# Designing a minibinder for an archaeal Roadblock/LAMTOR2 domain-containing protein

Target sequence: MIERTAEVSQKAVERINKLLKEENYPGNIDILLIDRFGNLVAQRIRYSDIEEAMESTFTLIASCNTISKTFAQGDATECIIRGEKGYIIAVEVEPTILVAAGIPDRQLGIMLQRLRSTAKKIKKIIEEDAMEKVTV

Starting binder: SLEEIIGKNKRVITLLIIAIGLLTINLTRTIRELAESNGDDAEELKEEIELIREQIEAAKQRLARVIEAQKKAIAQL

Computed backbone of the complex, before any changes:
């Protein structure tokens, strides 16, 4: 009941958008961030409709969790899709899902580490925001 | 264009229906795990059940909104 996290606050959204600008991901890479309920937190997408991208991401994670549980591996934490034109990486770090699309083959390993680091920073921002609400 | 919006809305509706189905499968599994639990992880399982139920409800609300948007778009043809 009260253990469920609220939606990401507008203050946290602003901090997350500032963080994403500072991370300075290459301009050819689409970035999408949604919360666990499918609400938009941040985006810089050039090649797709934002609503379709959000729902594609939400559905992808649900499918990844189903498959991971089928093989007794628990919840999915990361998904890597190799498309003909590049990679898509989705990193789930509670309470958000961070997606990067359009990653060239040569950059996969570096980008995966960057996304993991960015996701951890996003988690800290959201945790700090939630604690601020409790202590006020 | 209107035709592009109608097409996109069809795909979004399909995605949401699929997501709700997948979440329902996960929900059913987690409920079964709770029923078979000896108590050690019961509270974590209950929290997961509530999370999945909330995800399903959020997806249903988005689905209802997209269905309504689709009706309006079709009516404008």
């Amino acid at each position: 009941m009260i253990e469920r996290t609220a939606e990401v606050s507008q203050k946290a959204v602003e901090r997350i958008n500032k963080l994403l600008k500072e991370e300075n991901y290459p301009g050819n890479i689409d970035i999408l961030l949604i919360d666990r309920f499918g609400n938009l937190v941040a985006q810089r997408i050039r090649y797709s409709d934002i609503e379709e991208a959000m729902e594609s991401t939400f559905t992808l994670i649900a499918s990844c969790n189903t498959i991971s549980k089928t093989f007794a591996q628990g919840d999915a934490t990361e998904c890597i899709i190799r498309g003909e034109k590049g990679y898509i990486i989705a990193v789930e770090v509670e309470p958000t899902i961070l997606v990067a699309a359009g990653i060239p083959d040569r950059q996969l390993g570096i980008m995966l580490q960057r996304l993991r680091s960015t996701a951890k920073k996003i988690k800290k921002i959201i945790e700090e925001d939630a604690m601020e609400k409790v202590t006020v | 264009s209107l035709e592009e919006i109608i097409g996109k809305n069809k795909r979004v509706i399909t995605l949401l229906i699929i997501a709700i189905g997948l979440l329902t499968i996960n929900l059913t599994r987690t409920i079964r795990e709770l029923a078979e639990s000896n108590g050690d992880d019961a509270e974590e399982l209950k929290e997961e059940i509530e999370l999945i139920r909330e995800q399903i409800e959020a997806a249903k609300q988005r689905l209802a909104r997209v269905i309504e948007a689709q009706k309006k778009a079709i009516a404008q043809l």

Every structure and outcome here is a computer prediction, not a laboratory measurement.

## Around the target's Phe37 and Phe58

Binder Ala19 rests against target Phe58 and Thr59, Asn9 grazes target Glu51, and Glu43 has no steady partner. Does p.Asn9Tyr/p.Ala19Gly/p.Glu43Phe improve complementarity?

Prediction: No, binding worsens. Gly19 only brushes the target, and neither new ring gains contacts. Losing alanine's methyl group may loosen the fit.

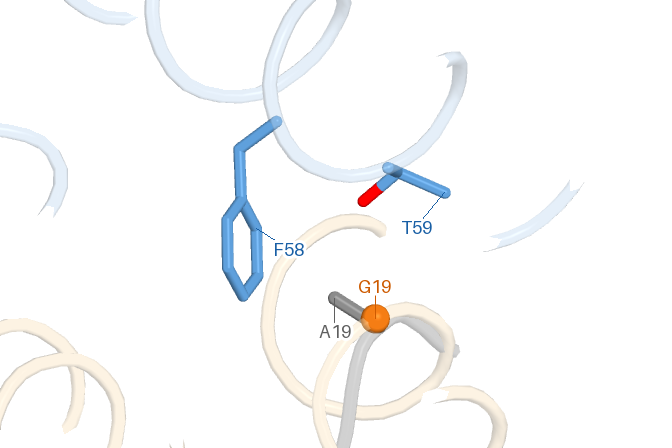
p.Ala19Gly beside target Phe58 and Thr59, with old side chains gray, new ones orange and target residues blue. Only one of the repeated predictions is pictured each time, with dashes for its possible hydrogen bonds; the description keeps to bonds found in a majority of the models.

Binder Leu15 lies against target Glu55, Ser56 and Thr59, Leu51 against target Arg36 and Phe37, and Ala59 against target Phe58. If built, would p.Leu15Phe/p.Leu51Arg/p.Ala59Glu beat the incumbent, still the starting design?

Prediction: Probably not; it falls far short. No reliable bound arrangement emerges, so contacts cannot explain why.

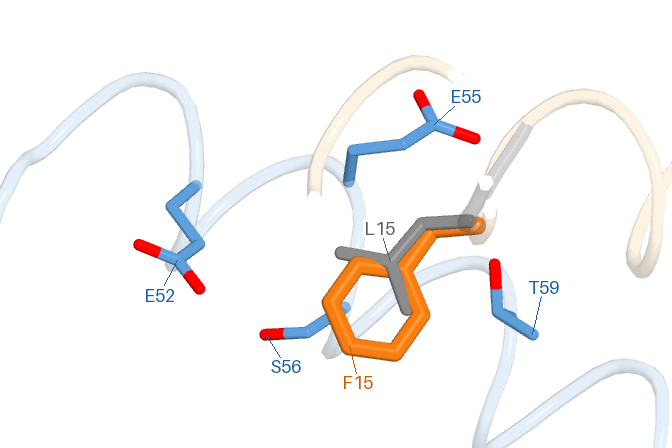
p.Leu15Phe with target Glu52, Glu55, Ser56 and Thr59.

Binder Glu54 touches target Phe37 and forms a salt bridge with target Arg4. After p.Glu54Met, does binding go down?

Prediction: No, it goes up, and this variant becomes the incumbent. Met54 gives up Arg4 but keeps Phe37, whose ring probably prefers a nonpolar neighbor. Binder Lys8 also gains a salt bridge to target Asp49.

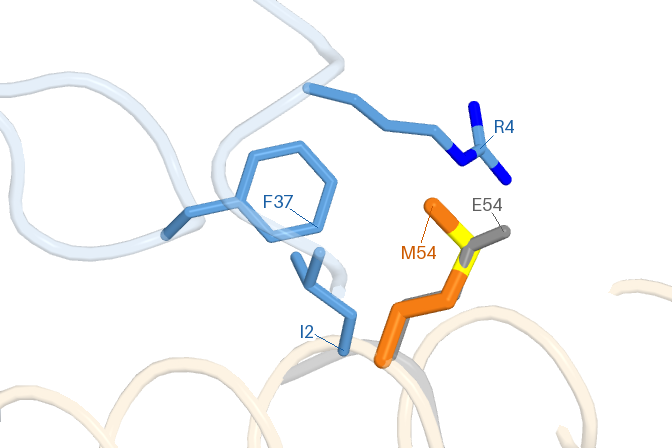
p.Glu54Met with target Ile2, Arg4 and Phe37.

## The charged flanks

Binder Arg11 pairs with target Glu52, Leu15 meets target Glu55, Ser56 and Thr59, and Gln55 hydrogen-bonds to target Arg36's backbone. Arg53 has no lasting contact. Up, down or flat: how does p.Arg11Glu/p.Leu15Phe/p.Arg53Phe/p.Gln55Glu affect binding?

Prediction: Sharply down. Phe15 keeps leucine's contacts and binder Glu55 pairs with target Arg36, but Glu11 now faces target Glu52. Repulsion there plausibly contributes.

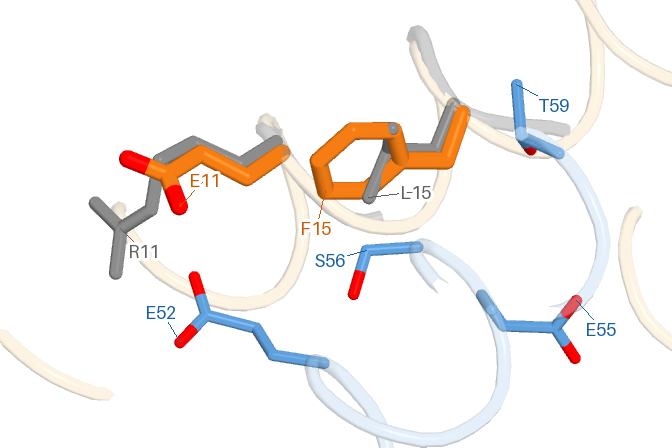
p.Leu15Phe/p.Arg11Glu with target Glu52, Glu55, Ser56 and Thr59.

Binder Glu48 pairs with target Lys69 near Asp75, Ala59 touches target Phe58, and Val66 skims target Glu51. Is p.Glu48Asn/p.Ala59Asn/p.Val66Lys a stronger or weaker candidate?

Prediction: Weaker, it seems. Lys66 gains a salt bridge to target Glu51, but Asn48 has no partner, and polar Asn59 may suit target Phe58 poorly.

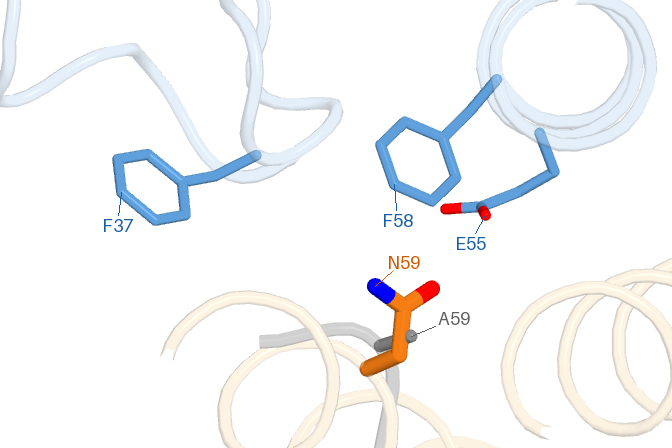
p.Ala59Asn with target Phe37, Glu55 and Phe58.

Binder Val12 sits against target Glu51 and Glu52, Leu51 against target Arg36 and Phe37, and Met54 against Phe37 too. Glu44 has no steady contact. Does p.Val12Arg/p.Glu44Asp/p.Leu51Met/p.Met54Glu improve the fit?

Prediction: No, binding worsens greatly. Arg12 pairs with target Glu55, while binder Arg62 loses that same salt bridge, suggesting competition. Undoing the helpful Met54 probably costs something too.

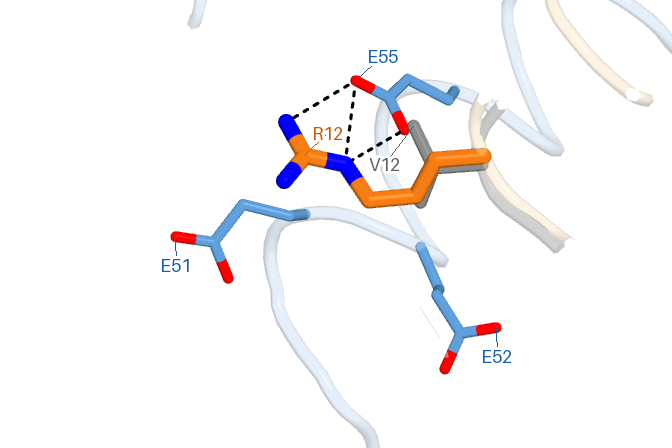
p.Val12Arg with target Glu51, Glu52 and Glu55.

Binder Gln61 makes no lasting contact with the target. Would p.Gln61Asn outdo the incumbent?

Prediction: Probably not; they are about even. The shorter amide also stays unengaged, which likely explains the tie.

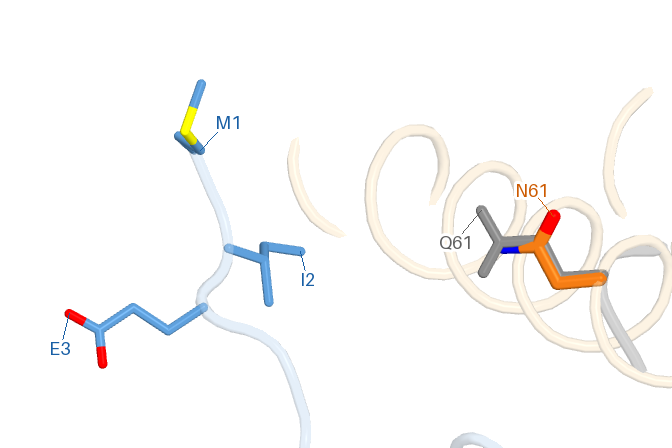
p.Gln61Asn with target Met1, Ile2 and Glu3.

## Packing along both helices

Binder Val12 contacts target Glu51 and Glu52, Leu51 target Arg36 and Phe37, and Ala59 target Phe58. Ile17 has no regular partner. Does binding drop with p.Val12Leu/p.Ile17Thr/p.Leu51Ile/p.Ala59Gly?

Prediction: No, it rises, and all these replacements enter the incumbent. Leu12 additionally reaches target Glu55, while Ile51 keeps only Arg36 and Gly59 just skims Phe58. Leucine's reach may help, though its contribution is not isolated.

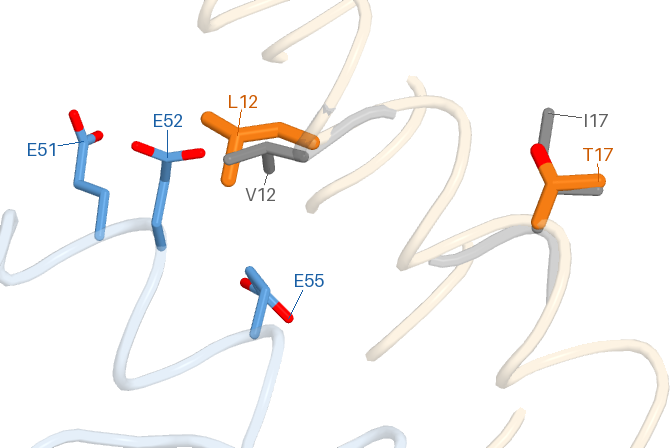
p.Val12Leu/p.Ile17Thr with target Glu51, Glu52 and Glu55.

Binder Glu48 lies between attractive Lys69 and repulsive Asp75 on the target; Ser37 and Ile67 lack steady contacts. Is binding up, down or flat with p.Ser37Asp/p.Glu48Lys/p.Ile67Thr?

Prediction: Flat, and the incumbent stays. Lys48 loses target Lys69 and only grazes Asp75. New hydrogen bonds from binder Asn26 and Thr30 may offset the loss.

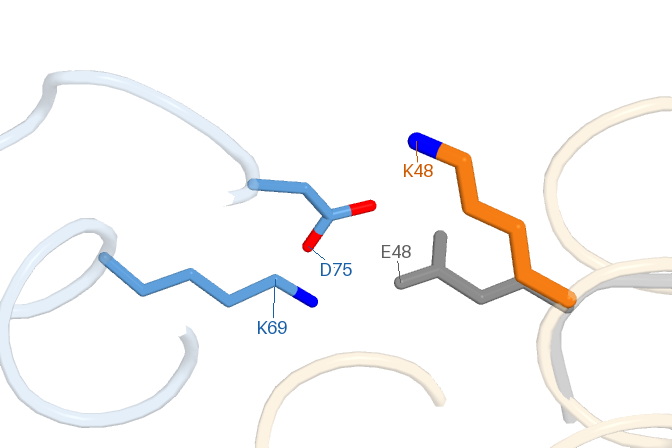
p.Glu48Lys with target Lys69 and Asp75.

Binder Ala19 nestles against target Phe58 and Thr59, Ile25 brushes target Thr66, and Glu50 has no steady partner. Would p.Ala19Gln/p.Ile25Thr/p.Glu50Leu be stronger or weaker?

Prediction: Much weaker, it seems. Gln19 hydrogen-bonds to target Glu55 and Thr59, but binder Leu23 loses target Phe58. The longer side chain may crowd this spot.

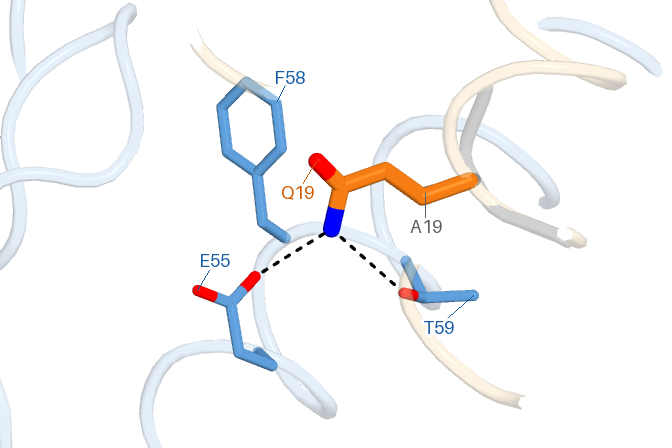
p.Ala19Gln with target Glu55, Phe58 and Thr59.

Binder Ile18 touches target Thr59, Glu48 still pairs with target Lys69 near Asp75, and loop residue Asp40 is unengaged. Does p.Ile18Thr/p.Asp40Glu/p.Glu48Lys improve complementarity?

Prediction: Yes, binding improves, making this the incumbent. Thr18 keeps target Thr59, Lys48 now forms a salt bridge with target Asp75, and binder Asn26 bonds to target Ala62's backbone. Since Lys48 also appeared in a tie, any benefit probably depends on the accompanying replacements.

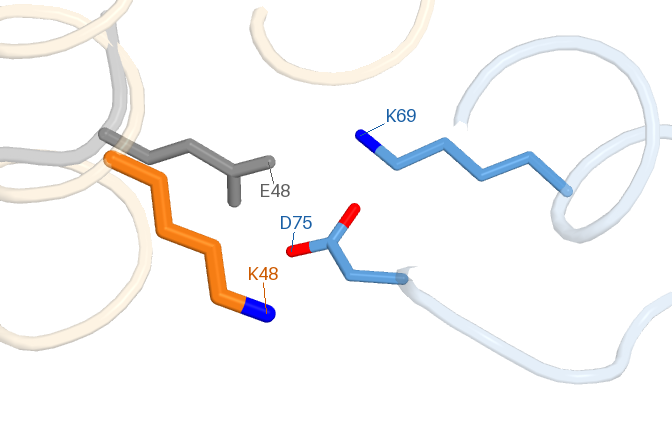
p.Glu48Lys with target Lys69 and Asp75.

## The first helix and the target's glutamates

Binder Leu12 lies across target Glu51, Glu52 and Glu55. If built, would p.Leu12Lys beat the incumbent?

Prediction: Probably not; it falls short. Lys12 pairs with Glu51 but abandons the other glutamates, and binder Lys8 loses its Glu51 salt bridge. The new charge apparently just takes over an existing pairing while sacrificing packing.

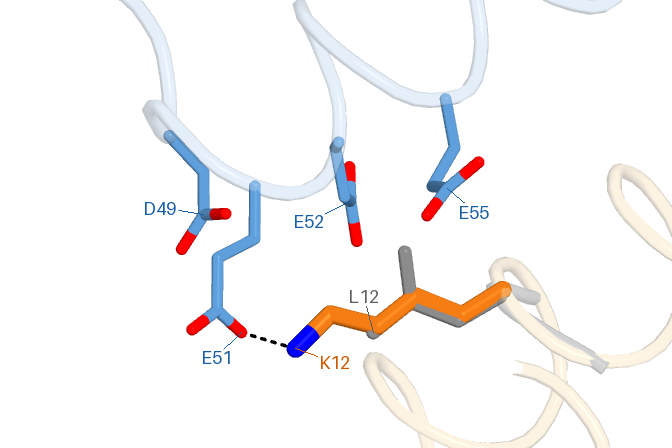
p.Leu12Lys with target Asp49, Glu51, Glu52 and Glu55.

Binder Arg11 forms a salt bridge with target Glu52. Does p.Arg11Asp lower binding?

Prediction: Yes, it goes down steeply. Asp11 puts a negative charge beside Glu52, presumably turning attraction into repulsion.

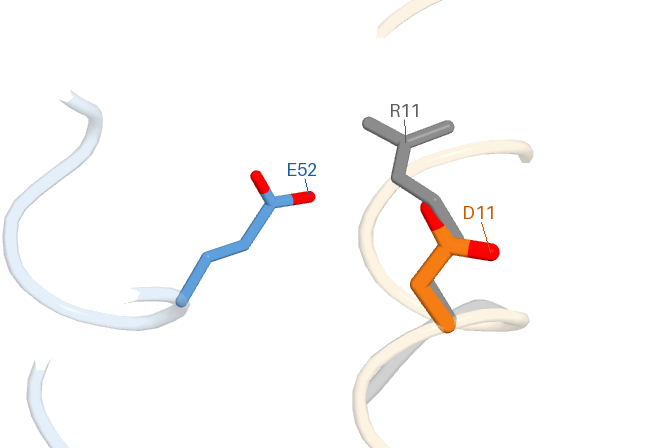
p.Arg11Asp with target Glu52.

Binder Leu12 covers the target's glutamates, and Leu22 its Ala62, Ser63 and Thr66. Binder Arg29 hydrogen-bonds to target Thr66 and Thr70, and Lys48 pairs with target Asp75. Up, down or flat for p.Leu12Lys/p.Leu22Val/p.Arg29Thr/p.Lys48Asn?

Prediction: Far down. Lys12 again takes target Glu51 from Lys8, Val22 reaches only target Ala62, and Thr29 and Asn48 lose their partners. These losses probably add up.

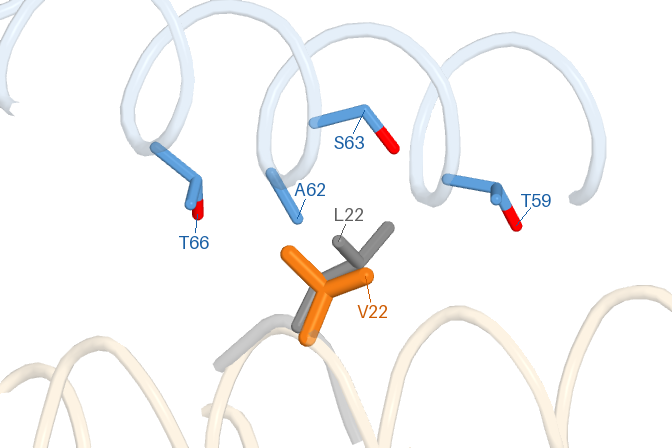
p.Leu22Val with target Thr59, Ala62, Ser63 and Thr66.

Binder Arg11 pairs with target Glu52, Leu12 spans the target's glutamates, and Arg62 links target Glu55, Gly38 and Phe37's backbone. Is p.Arg11Gln/p.Leu12Arg/p.Arg62Lys stronger or weaker?

Prediction: Considerably weaker, it seems. Gln11 hardly reaches target Glu52. Arg12 pairs with target Glu51 and Glu55, while Lys8 loses Glu51 and Lys62 switches to target Glu3. The rearranged charges apparently fail to compensate.

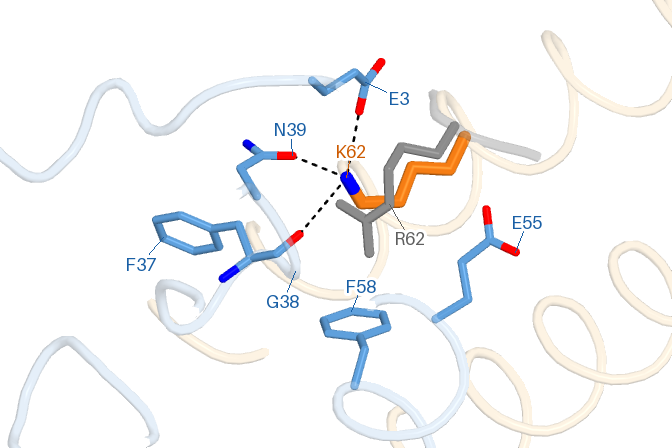
p.Arg62Lys with target Glu3, Phe37, Gly38, Asn39, Glu55 and Phe58.

Binder Leu16 leans on target Glu55, and Ala19 on target Phe58 and Thr59. Glu47 has no steady contact. Does p.Leu16Tyr/p.Ala19Met/p.Glu47Tyr give a closer fit?

Prediction: No, binding worsens markedly. The complex is too uncertain to read contacts from, so crowding at positions 16 and 19 is only a guess.

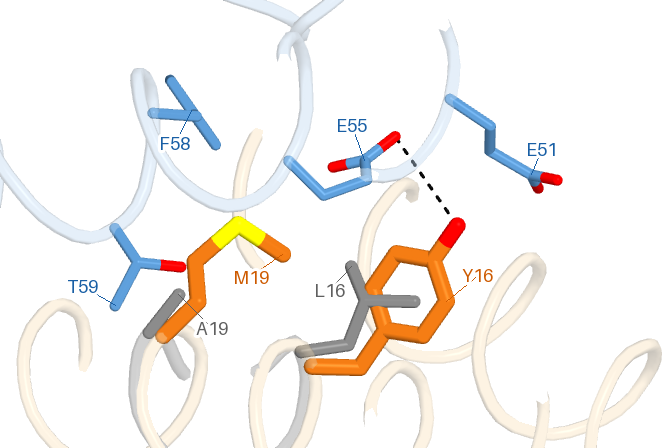
p.Ala19Met/p.Leu16Tyr with target Glu51, Glu55, Phe58 and Thr59.

## The whole interface

The best design is p.Val12Leu/p.Ile17Thr/p.Ile18Thr/p.Asp40Glu/p.Glu48Lys/p.Leu51Ile/p.Glu54Met/p.Ala59Gly. It is predicted to bind far better than the start, with a confidently modelled interface.

Final binder: SLEEIIGKNKRLITLLTTAIGLLTINLTRTIRELAESNGEDAEELKEKIEIIRMQIEAGKQRLARVIEAQKKAIAQL

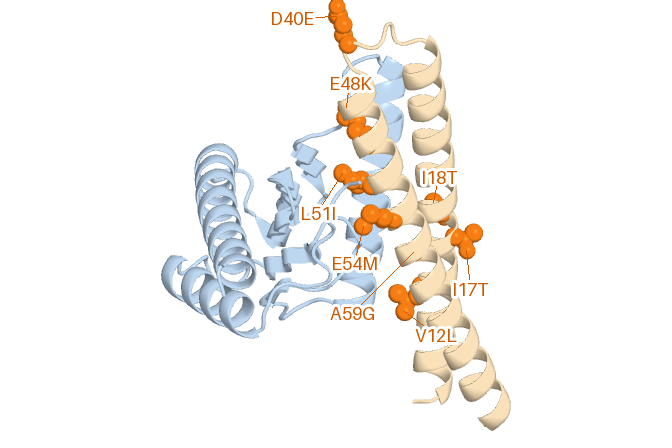
The final complex, with the target pale blue, the binder pale orange and changed side chains as orange spheres.

What does this target want from a binder?

The predictions favor positive side chains at binder positions 8, 11 and 62, facing target Asp49, Glu51, Glu52 and Glu55. Among these charges, position 12 does best as leucine, and position 54 prefers methionine to glutamate against target Phe37.

The best model also keeps leucines at binder positions 15, 16, 22 and 23 and a small alanine at 19, along the target helix from Glu55 to Thr66. Binder Asn26, Arg29 and Thr30 supply hydrogen bonds, Gln55 holds target Arg36's backbone, and Lys48 can pair with target Asp75. Support for these choices is less direct, since none is tested alone.

The predictions most clearly disfavor an acid at binder position 11 and lysine at 12. From combined replacements, they also caution against arginine at 12, phenylalanine at 15, glycine or larger side chains at 19, polar ones at 59, and shortening Leu22 or Arg29.